Interviewer: The target is a Dps DNA-binding ferritin-like protein from an uncultured Caudovirales phage: MEQLQKAAKVAFASEFTFYLKAHFFHWNVEGINFQELHALFDTINSEVYSAIDPFAEKIRALGAYAPGSNSRFSVLSQINDETSVKPAEAMVAELLQDSDNMVKVLKRVYDMAEVAGEHGFSNFLAERMDAHRKHSWQLRATSK

The starting design is a 90-residue minibinder: HLSAADKAYLEFAEQSERAAKRYEAQFERQTGGGPLSEEQEAIDDLLFVLADLIEQLREAVYNGASESWKRTIAQQIANTIRKLTALLNQ

The predicted pose of the binder on its target:
């Protein structure tokens, strides 16, 4: 249980960091493809943000407190912060790599949840993995 | 059969594990097993993250994962050690 709680916090912090990066890129993207990328990044950040509250509630249901500070997210996240505005193509490539990484982070927590018999939580994690596979598909298609 | 790069990743994982154990012992001495402050909880979480990443790197090597994925895990290990060093030196 303790290991599952810690792994859940890592994935939660990573989702929040991914959301923030996608939102940051939505604000700052430029170029010939602005309209499409602005809309795509908005769709992605909004979807991930909509999962934040449910994810925190799952952590509470496991018997842990959810982390809720920028310093804790920075410590726990396996998604790196982005502090620079970069070309649109680089934004797409970075989010794609991060979305693929999120699937792997979520998969590890999913496996721990299955071993622990936490099937409601593993179902939620599978939904999160599916959402990020859709994000990865759309980002990969955009990067061609 | 392990490549030279794969052997280097496993050596890095071993060195990182030794550092993790040193930080774990230091943390135990500093806290005495009592209730953790917010900063101490961050250190405890980082120690878990570091141990998990080291295991992930070993698994990636033995499962024949891409060079890109192994490099990503190694970079995350290095970043986690940097964070631990900063927190434990304060």
């Amino acid at each position: 249980m303790e290991q599952l709680q810690k792994a859940a916090k890592v994935a939660f912090a990573s989702e929040f960091t991914f959301y923030l990066k996608a939102h940051f890129f939505h604000w700052n993207v430029e170029g010939i493809n602005f309209q499409e990328l602005h809309a795509l990044f908005d769709t992605i950040n909004s979807e991930v943000y909509s999962a934040i509250d449910p994810f925190a509630e799952k952590i509470r249901a496991l018997g842990a407190y959810a982390p809720g500070s920028n310093s804790r997210f920075s410590v726990l996240s396996q998604i790196n912060d982005e502090t620079s505005v970069k070309p649109a193509e680089a934004m797409v490539a970075e989010l794609l790599q991060d979305s693929d990484n999120m699937v792997k982070v979520l998969k590890r927590v999913y496996d721990m949840a299955e071993v622990a018999g936490e099937h409601g939580f593993s179902n939620f994690l599978a939904e999160r993995m599916d959402a990020h596979r859709k994000h990865s598909w759309q980002l990969r298609a955009t990067s061609k | 059969h392990l490549s030279a790069a794969d052997k280097a990743y496993l050596e890095f994982a071993e060195q990182s594990e030794r550092a993790a154990k040193r930080y774990e012992a230091q943390f135990e001495r500093q806290t005495g097993g009592g209730p953790l402050s917010e900063e101490q909880e961050a250190i405890d979480d980082l120690l878990f993250v570091l141990a998990d990443l080291i295991e992930q790197l070993r698994e990636a090597v033995y499962n024949g994962a891409s060079e890109s994925w192994k490099r990503t895990i190694a970079q995350q290990i290095a970043n986690t050690i940097r964070k631990l060093t900063a927190l434990l030196n304060q």

Where do they meet?

Designer: On a mostly helical surface. The binder's second helix runs from the target's Lys6 and Arg72, past Val75 and Leu76, to Arg108. Its third helix reaches the target's Lys104 and the loop around Gln78. The structures and binding effects here may be plausible, but all are computed, not measured.

Interviewer: The first trial changes the binder's Leu46 to Arg, Asp52 to Asn and Lys83 to Leu. What do they touch beforehand?

Designer: On the target, Leu46 rests against Val75, Asp52 forms a salt bridge with Arg108, and Lys83 hydrogen-bonds to the Ser74 backbone. Computed binding goes down, and no reliable pose emerges. Putting charge beside a valine while removing two polar partners could explain it.

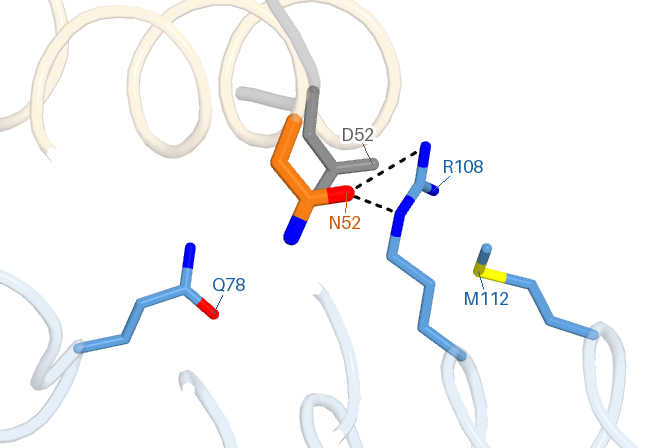
Binder Asp52 to Asn near target Gln78, Arg108 and Met112, with the old side chain gray, the new orange and target residues blue. Throughout, dashed lines are the polar contacts of just the one model drawn; some don't hold up in repeat predictions, and the text doesn't count them.

Interviewer: What about Asp45 to Lys with Thr72 to Ser?

Designer: Asp45 pairs with the target's Arg72 and leans on its Leu76, while Thr72 grazes its Gln97. The variant is predicted to bind far worse. Its placement is uncertain, but lysine would plausibly repel the arginine that aspartate attracts.

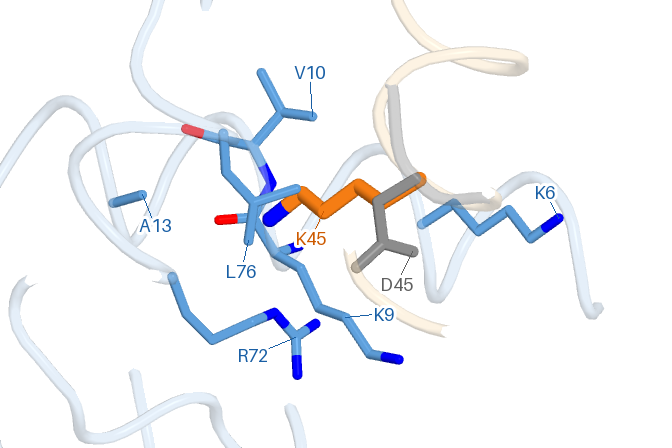
Binder Asp45 to Lys, overlaid on the earlier pose, near target Lys6, Arg72 and Leu76.

Interviewer: And Asp45 to Phe, Glu59 to Asp and Trp69 to His?

Designer: Asp45 holds the target's Arg72, Glu59 pairs with its Arg108, and Trp69 lies against its Asn101 and Lys104. The modelled interaction gets weaker. No trustworthy pose shows why, though one charge disappears, another has less reach, and a ring shrinks.

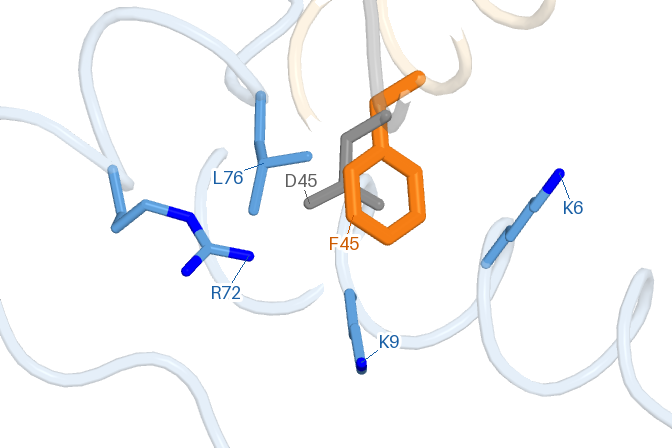
Binder Asp45 to Phe near target Lys6, Arg72 and Leu76.

Interviewer: Suppose Asp44 goes to Ile and Phe48 to Leu.

Designer: Asp44 bridges to the target's Lys6, despite sitting near its negative Glu2. Phe48 covers the target's Gln3, Lys6 and Ala7. This pair is expected to reduce affinity. The pose is unresolved, but losing a salt bridge and a broad ring may loosen this end.

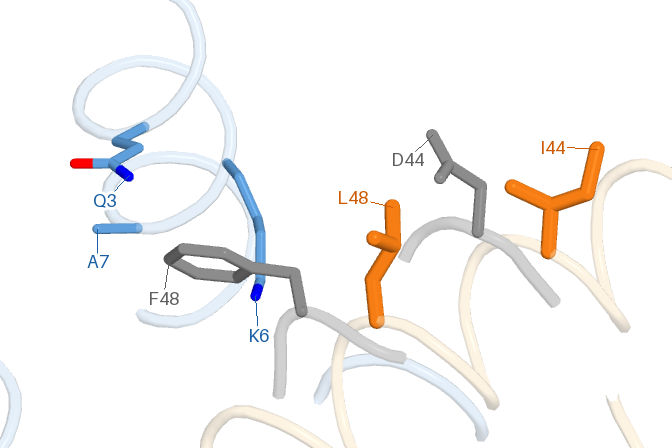
Binder Phe48 to Leu and Asp44 to Ile near target Gln3, Lys6 and Ala7.

Interviewer: How about Ala42 to Lys and Glu55 to Arg?

Designer: Ala42 just brushes the target's Arg72 and Val75, and Glu55 pairs with its Arg108. Computed binding stays about level, so the starting design remains the baseline. Lys42 packs against both its neighbors, while Arg55 puts positive charge near Arg108. A gain may offset a loss, or Glu55 may matter little.

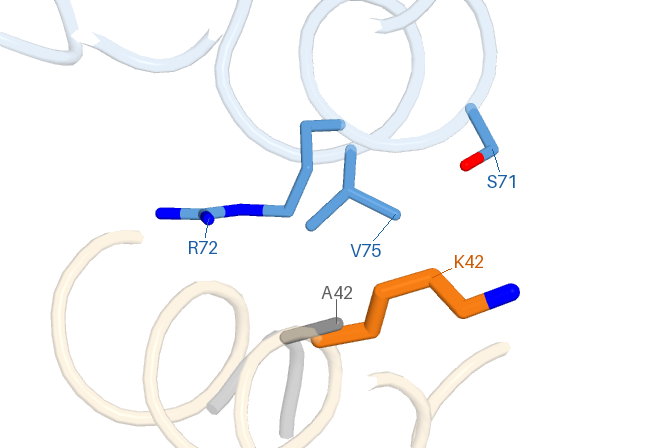
Binder Ala42 to Lys near target Ser71, Arg72 and Val75.

Interviewer: Take Phe48 to Met, Gln56 to Lys and Glu59 to Gln.

Designer: Phe48 sits on the target's first helix, and the other two meet its Arg108, Gln56 by packing and Glu59 by charge. The variant is much less likely to bind, by the model, and has no dependable pose. Probably the arginine's surroundings become too positive, and the missing ring may add to the cost.

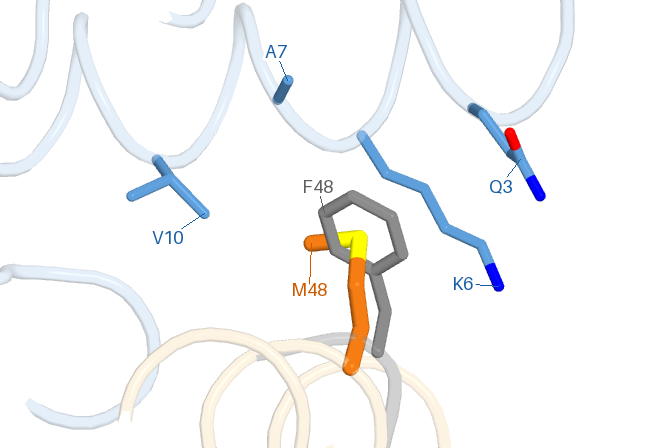
Binder Phe48 to Met near target Gln3, Lys6, Ala7 and Val10.

Interviewer: What of Phe48 to Val, Asp52 to Gln and Glu59 to Gln?

Designer: These replace that same ring and two acids paired with the target's Arg108. Computed binding goes down. The geometry is again unclear, but valine covers less surface, and amides cannot form salt bridges.

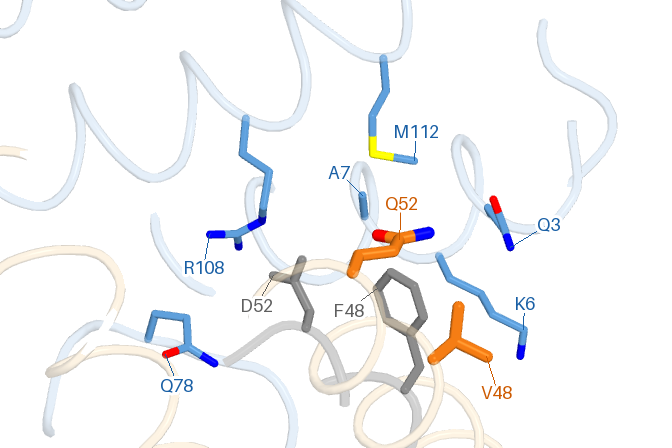
Binder Phe48 to Val and Asp52 to Gln near target Gln3, Lys6, Ala7 and Arg108.

Interviewer: What happens with Glu28 to Ala and Gln76 to Trp?

Designer: Glu28 has no lasting target contact, and Gln76 hydrogen-bonds to the backbone of the target's Gln78. The modelled interaction gets much stronger, and this becomes the baseline. Trp76 keeps that bond and packs against the target's Gln78, Asn101 and Val105. Binder Lys83 gains a bond to the target's Ser77 backbone, while Trp69 leaves Asn101. Tryptophan, offering both a donor and a broad face, is the likelier cause, since Ala28 stays out of contact, though neither mutation is tested alone.

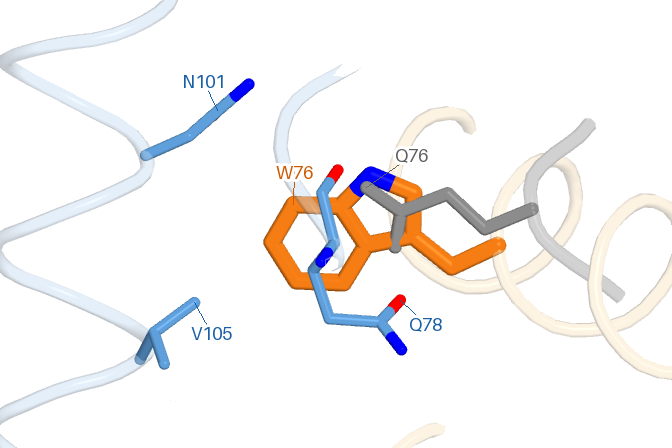
Binder Gln76 to Trp near target Gln78, Asn101 and Val105.

Interviewer: From there, Val49 to Ile, Ile54 to Thr and Ala65 to Glu?

Designer: Val49 scarcely reaches the target's Val10 and Gln78, and the others make no regular contact. The set is expected to enhance affinity, so all three join the baseline. Ile49 nestles against the target's Val10 and Leu76, and binder Ala42 settles on Val75. Some contacts go, including Lys83's new bond and a bridge from Asp45 to the target's Lys9. Isoleucine's extra carbon plausibly fills a hydrophobic gap, although its companions may contribute.

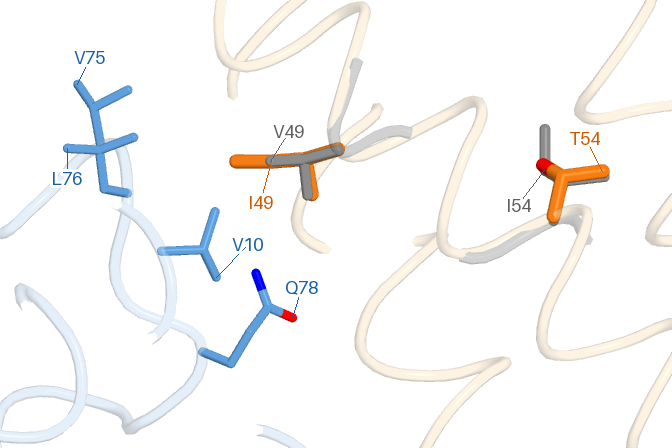
Binder Val49 to Ile and Ile54 to Thr, with target Val10, Val75, Leu76 and Gln78.

Interviewer: And Gln15 to Glu, Gly34 to Arg and Thr72 to Ser?

Designer: Only Thr72 reaches the target, lightly, at Asn101. Computed binding goes down sharply. Ser72 skims the target's Gln97 and Asn101, the other two stay clear, and binder Asp45 gains a bridge to the target's Lys6. These contacts don't explain the drop.

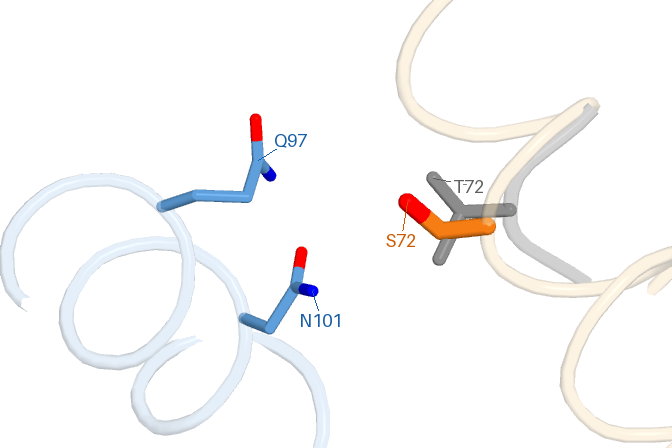
Binder Thr72 to Ser near target Gln97 and Asn101.

Interviewer: Consider Glu38 to Ile, Leu53 to Phe and Glu55 to Arg.

Designer: Glu38 grazes the target's Ser71, Leu53 grazes its Gln78, and Glu55 bridges to its Arg108. This design is predicted to bind much worse. Ile38 meets the target's Arg72, Phe53 meets Arg108, and Arg55 loses contact. The pose shifts, taking Asp45 off the target's Leu76 and Phe48 off its Ala7. Since Arg55 is tolerated in an earlier trial, the new hydrophobic groups may be what unseats the helix.

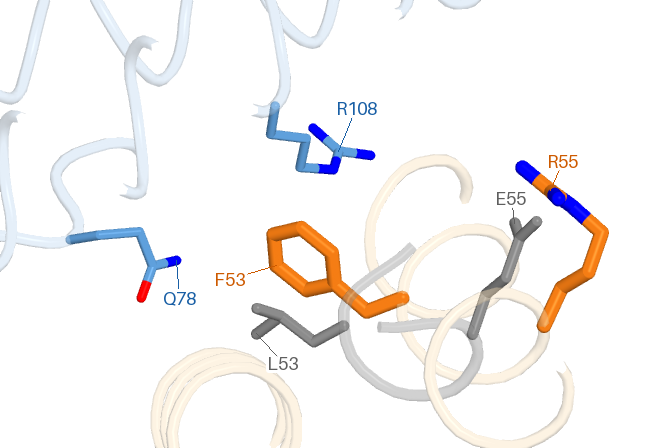
Binder Leu53 to Phe and Glu55 to Arg near target Gln78 and Arg108.

Interviewer: What about Glu39 to Arg with Thr72 to Ser?

Designer: Glu39 makes no steady contact, and Thr72 brushes the target's Asn101. The modelled interaction gets weaker. Arg39 stays clear and Ser72 again skims the target's Gln97 and Asn101, leaving no obvious cause. Every variant with Ser72 fares worse, but each carries other mutations.

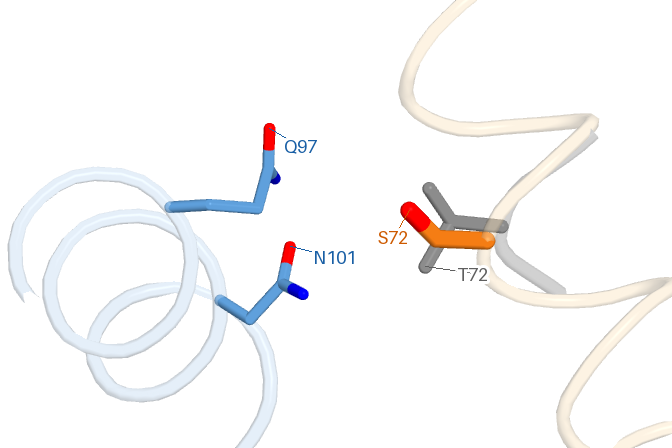
Binder Thr72 to Ser beside target Gln97 and Asn101.

Interviewer: And Phe48 to Met with Glu59 to Gln, leaving Gln56 alone?

Designer: Phe48 spans the target's Gln3, Lys6 and Ala7, and Glu59 holds its Arg108. The pair is expected to reduce affinity greatly. Met48 trades Ala7 for the target's Glu2, Gln59 disengages, and binder Glu55 also loses its bridge to Arg108. Both ends of the helix appear to loosen, even without Lys56.

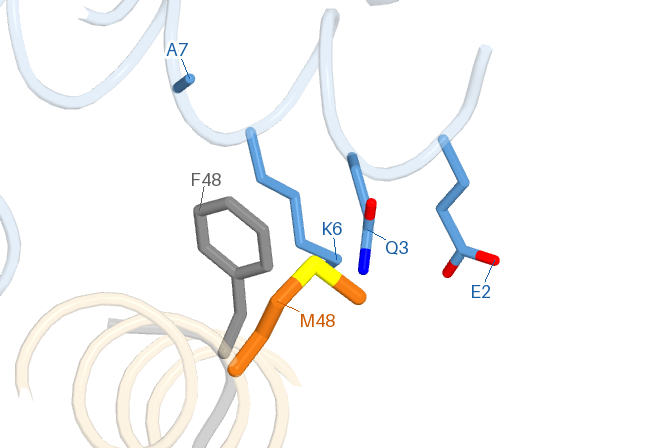
Binder Phe48 to Met near target Glu2, Gln3, Lys6 and Ala7.

Interviewer: How do Glu41 to Phe, Asp44 to Pro and Asn79 to Leu fare?

Designer: Asp44 pairs with the target's Lys6, while Glu41 and Asn79 only skirt its Arg72 and Asn80, respectively. Computed binding goes down steeply. Phe41 packs against Arg72 and Leu79 remains marginal, but Pro44 hardly reaches Lys6. The lost bridge may be responsible, along with proline's tendency to disrupt helices.

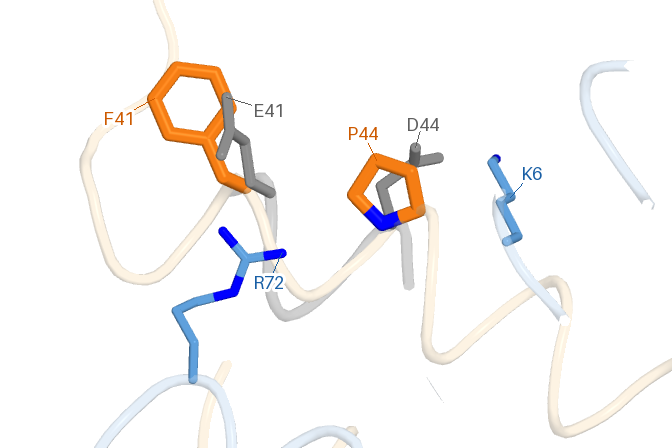
Binder Glu41 to Phe and Asp44 to Pro near target Lys6 and Arg72.

Interviewer: Suppose Leu46 goes to Val, Trp69 to Phe and Trp76 to Phe.

Designer: Leu46 touches the target's Val75, Trp69 its Lys104, and Trp76 its Gln78, Asn101 and Val105. By the model, the result is far less likely to bind. Val46 and Phe69 keep their partners, but Phe76 loses Val105 and the bond to the Gln78 backbone. Its smaller ring has no donor, which probably matters, though all three side chains shrink.

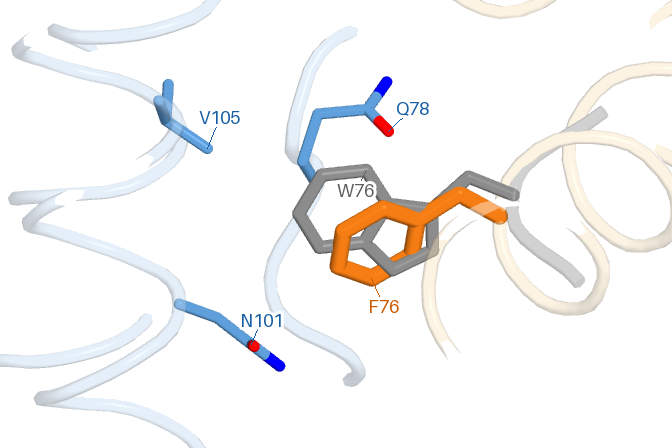
Binder Trp76 to Phe near target Gln78, Asn101 and Val105.

Interviewer: What of Asp45 to Gln, Trp69 to Tyr and Trp76 to Gln?

Designer: Asp45 holds the target's Arg72 and Leu76, and the tryptophans sit as just described. The modelled interaction gets far weaker. Gln45 keeps Leu76 but abandons Arg72 for the target's Lys6, bonding to its backbone. Tyr69 still meets Lys104. Gln76 retains the bond to Gln78 without the packing, suggesting that the bond alone is insufficient, although the lost salt bridge may also count.

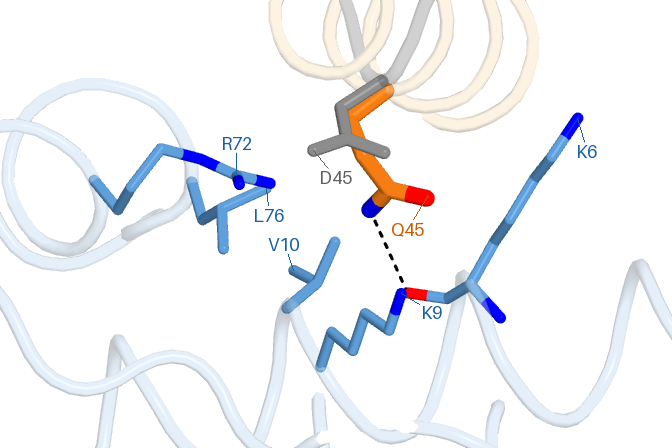
Binder Asp45 to Gln near target Lys6, Arg72 and Leu76.

Interviewer: And Gln56 to Tyr with Glu59 to Gly?

Designer: Both meet the target's Arg108, Gln56 by packing and Glu59 through a salt bridge. The variant is predicted to bind far worse. Tyr56 still lies against the arginine, but Gly59 makes no stable contact. The binder gains contacts with the target's Lys104, while Phe48 slips off Ala7 and Ile49 off Leu76. Losing the acid is a likely cause, and glycine may also destabilize the helix.

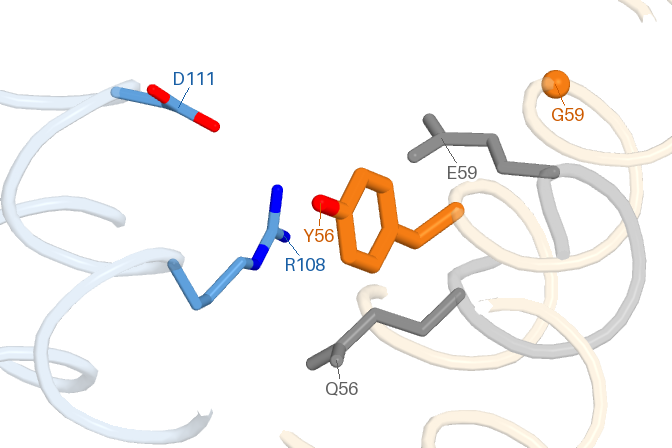
Binder Gln56 to Tyr and Glu59 to Gly near target Arg108 and Asp111.

Interviewer: Which design comes out best overall?

Designer: The one carrying Glu28 to Ala, Val49 to Ile, Ile54 to Thr, Ala65 to Glu and Gln76 to Trp. It is predicted to bind far better than the start, with a confidently modelled interface. Its sequence is: HLSAADKAYLEFAEQSERAAKRYEAQFARQTGGGPLSEEQEAIDDLLFILADLTEQLREAVYNGESESWKRTIAQWIANTIRKLTALLNQ

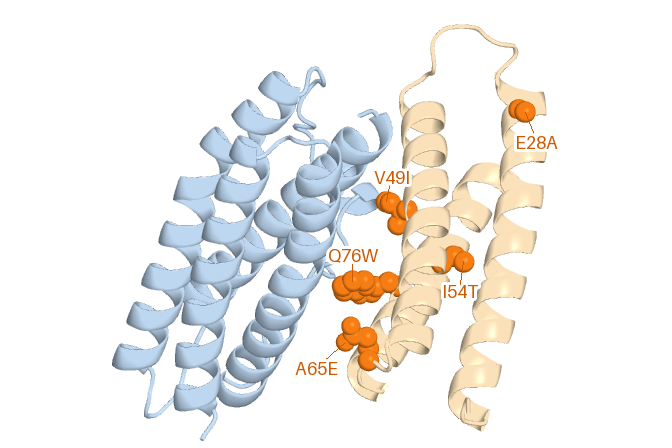
The whole final complex, with the target pale blue, the binder pale orange and side chains that differ from the start as orange spheres.

Interviewer: So what does this target want from a binder?

Designer: The predictions favor a hydrophobic center flanked by acids, with the caveat that mutations always come in groups. Binder Leu46 and Ile49 cover the target's Val75, Leu76 and Val10, and Phe48 lays a ring on its first helix. Trp76 supplies both broad packing and a bond to the target's Gln78 backbone, with Trp69 and Lys83 holding on either side. Binder Asp44 and Asp45 answer the target's Lys6 and Arg72, while Asp52, Glu55 and Glu59 surround its Arg108, Glu55 seeming the most negotiable.

The predictions argue against removing the other acids, shortening Glu59, replacing the aromatics at binder positions 48, 69 and 76 with smaller groups, or putting proline or glycine in the second helix.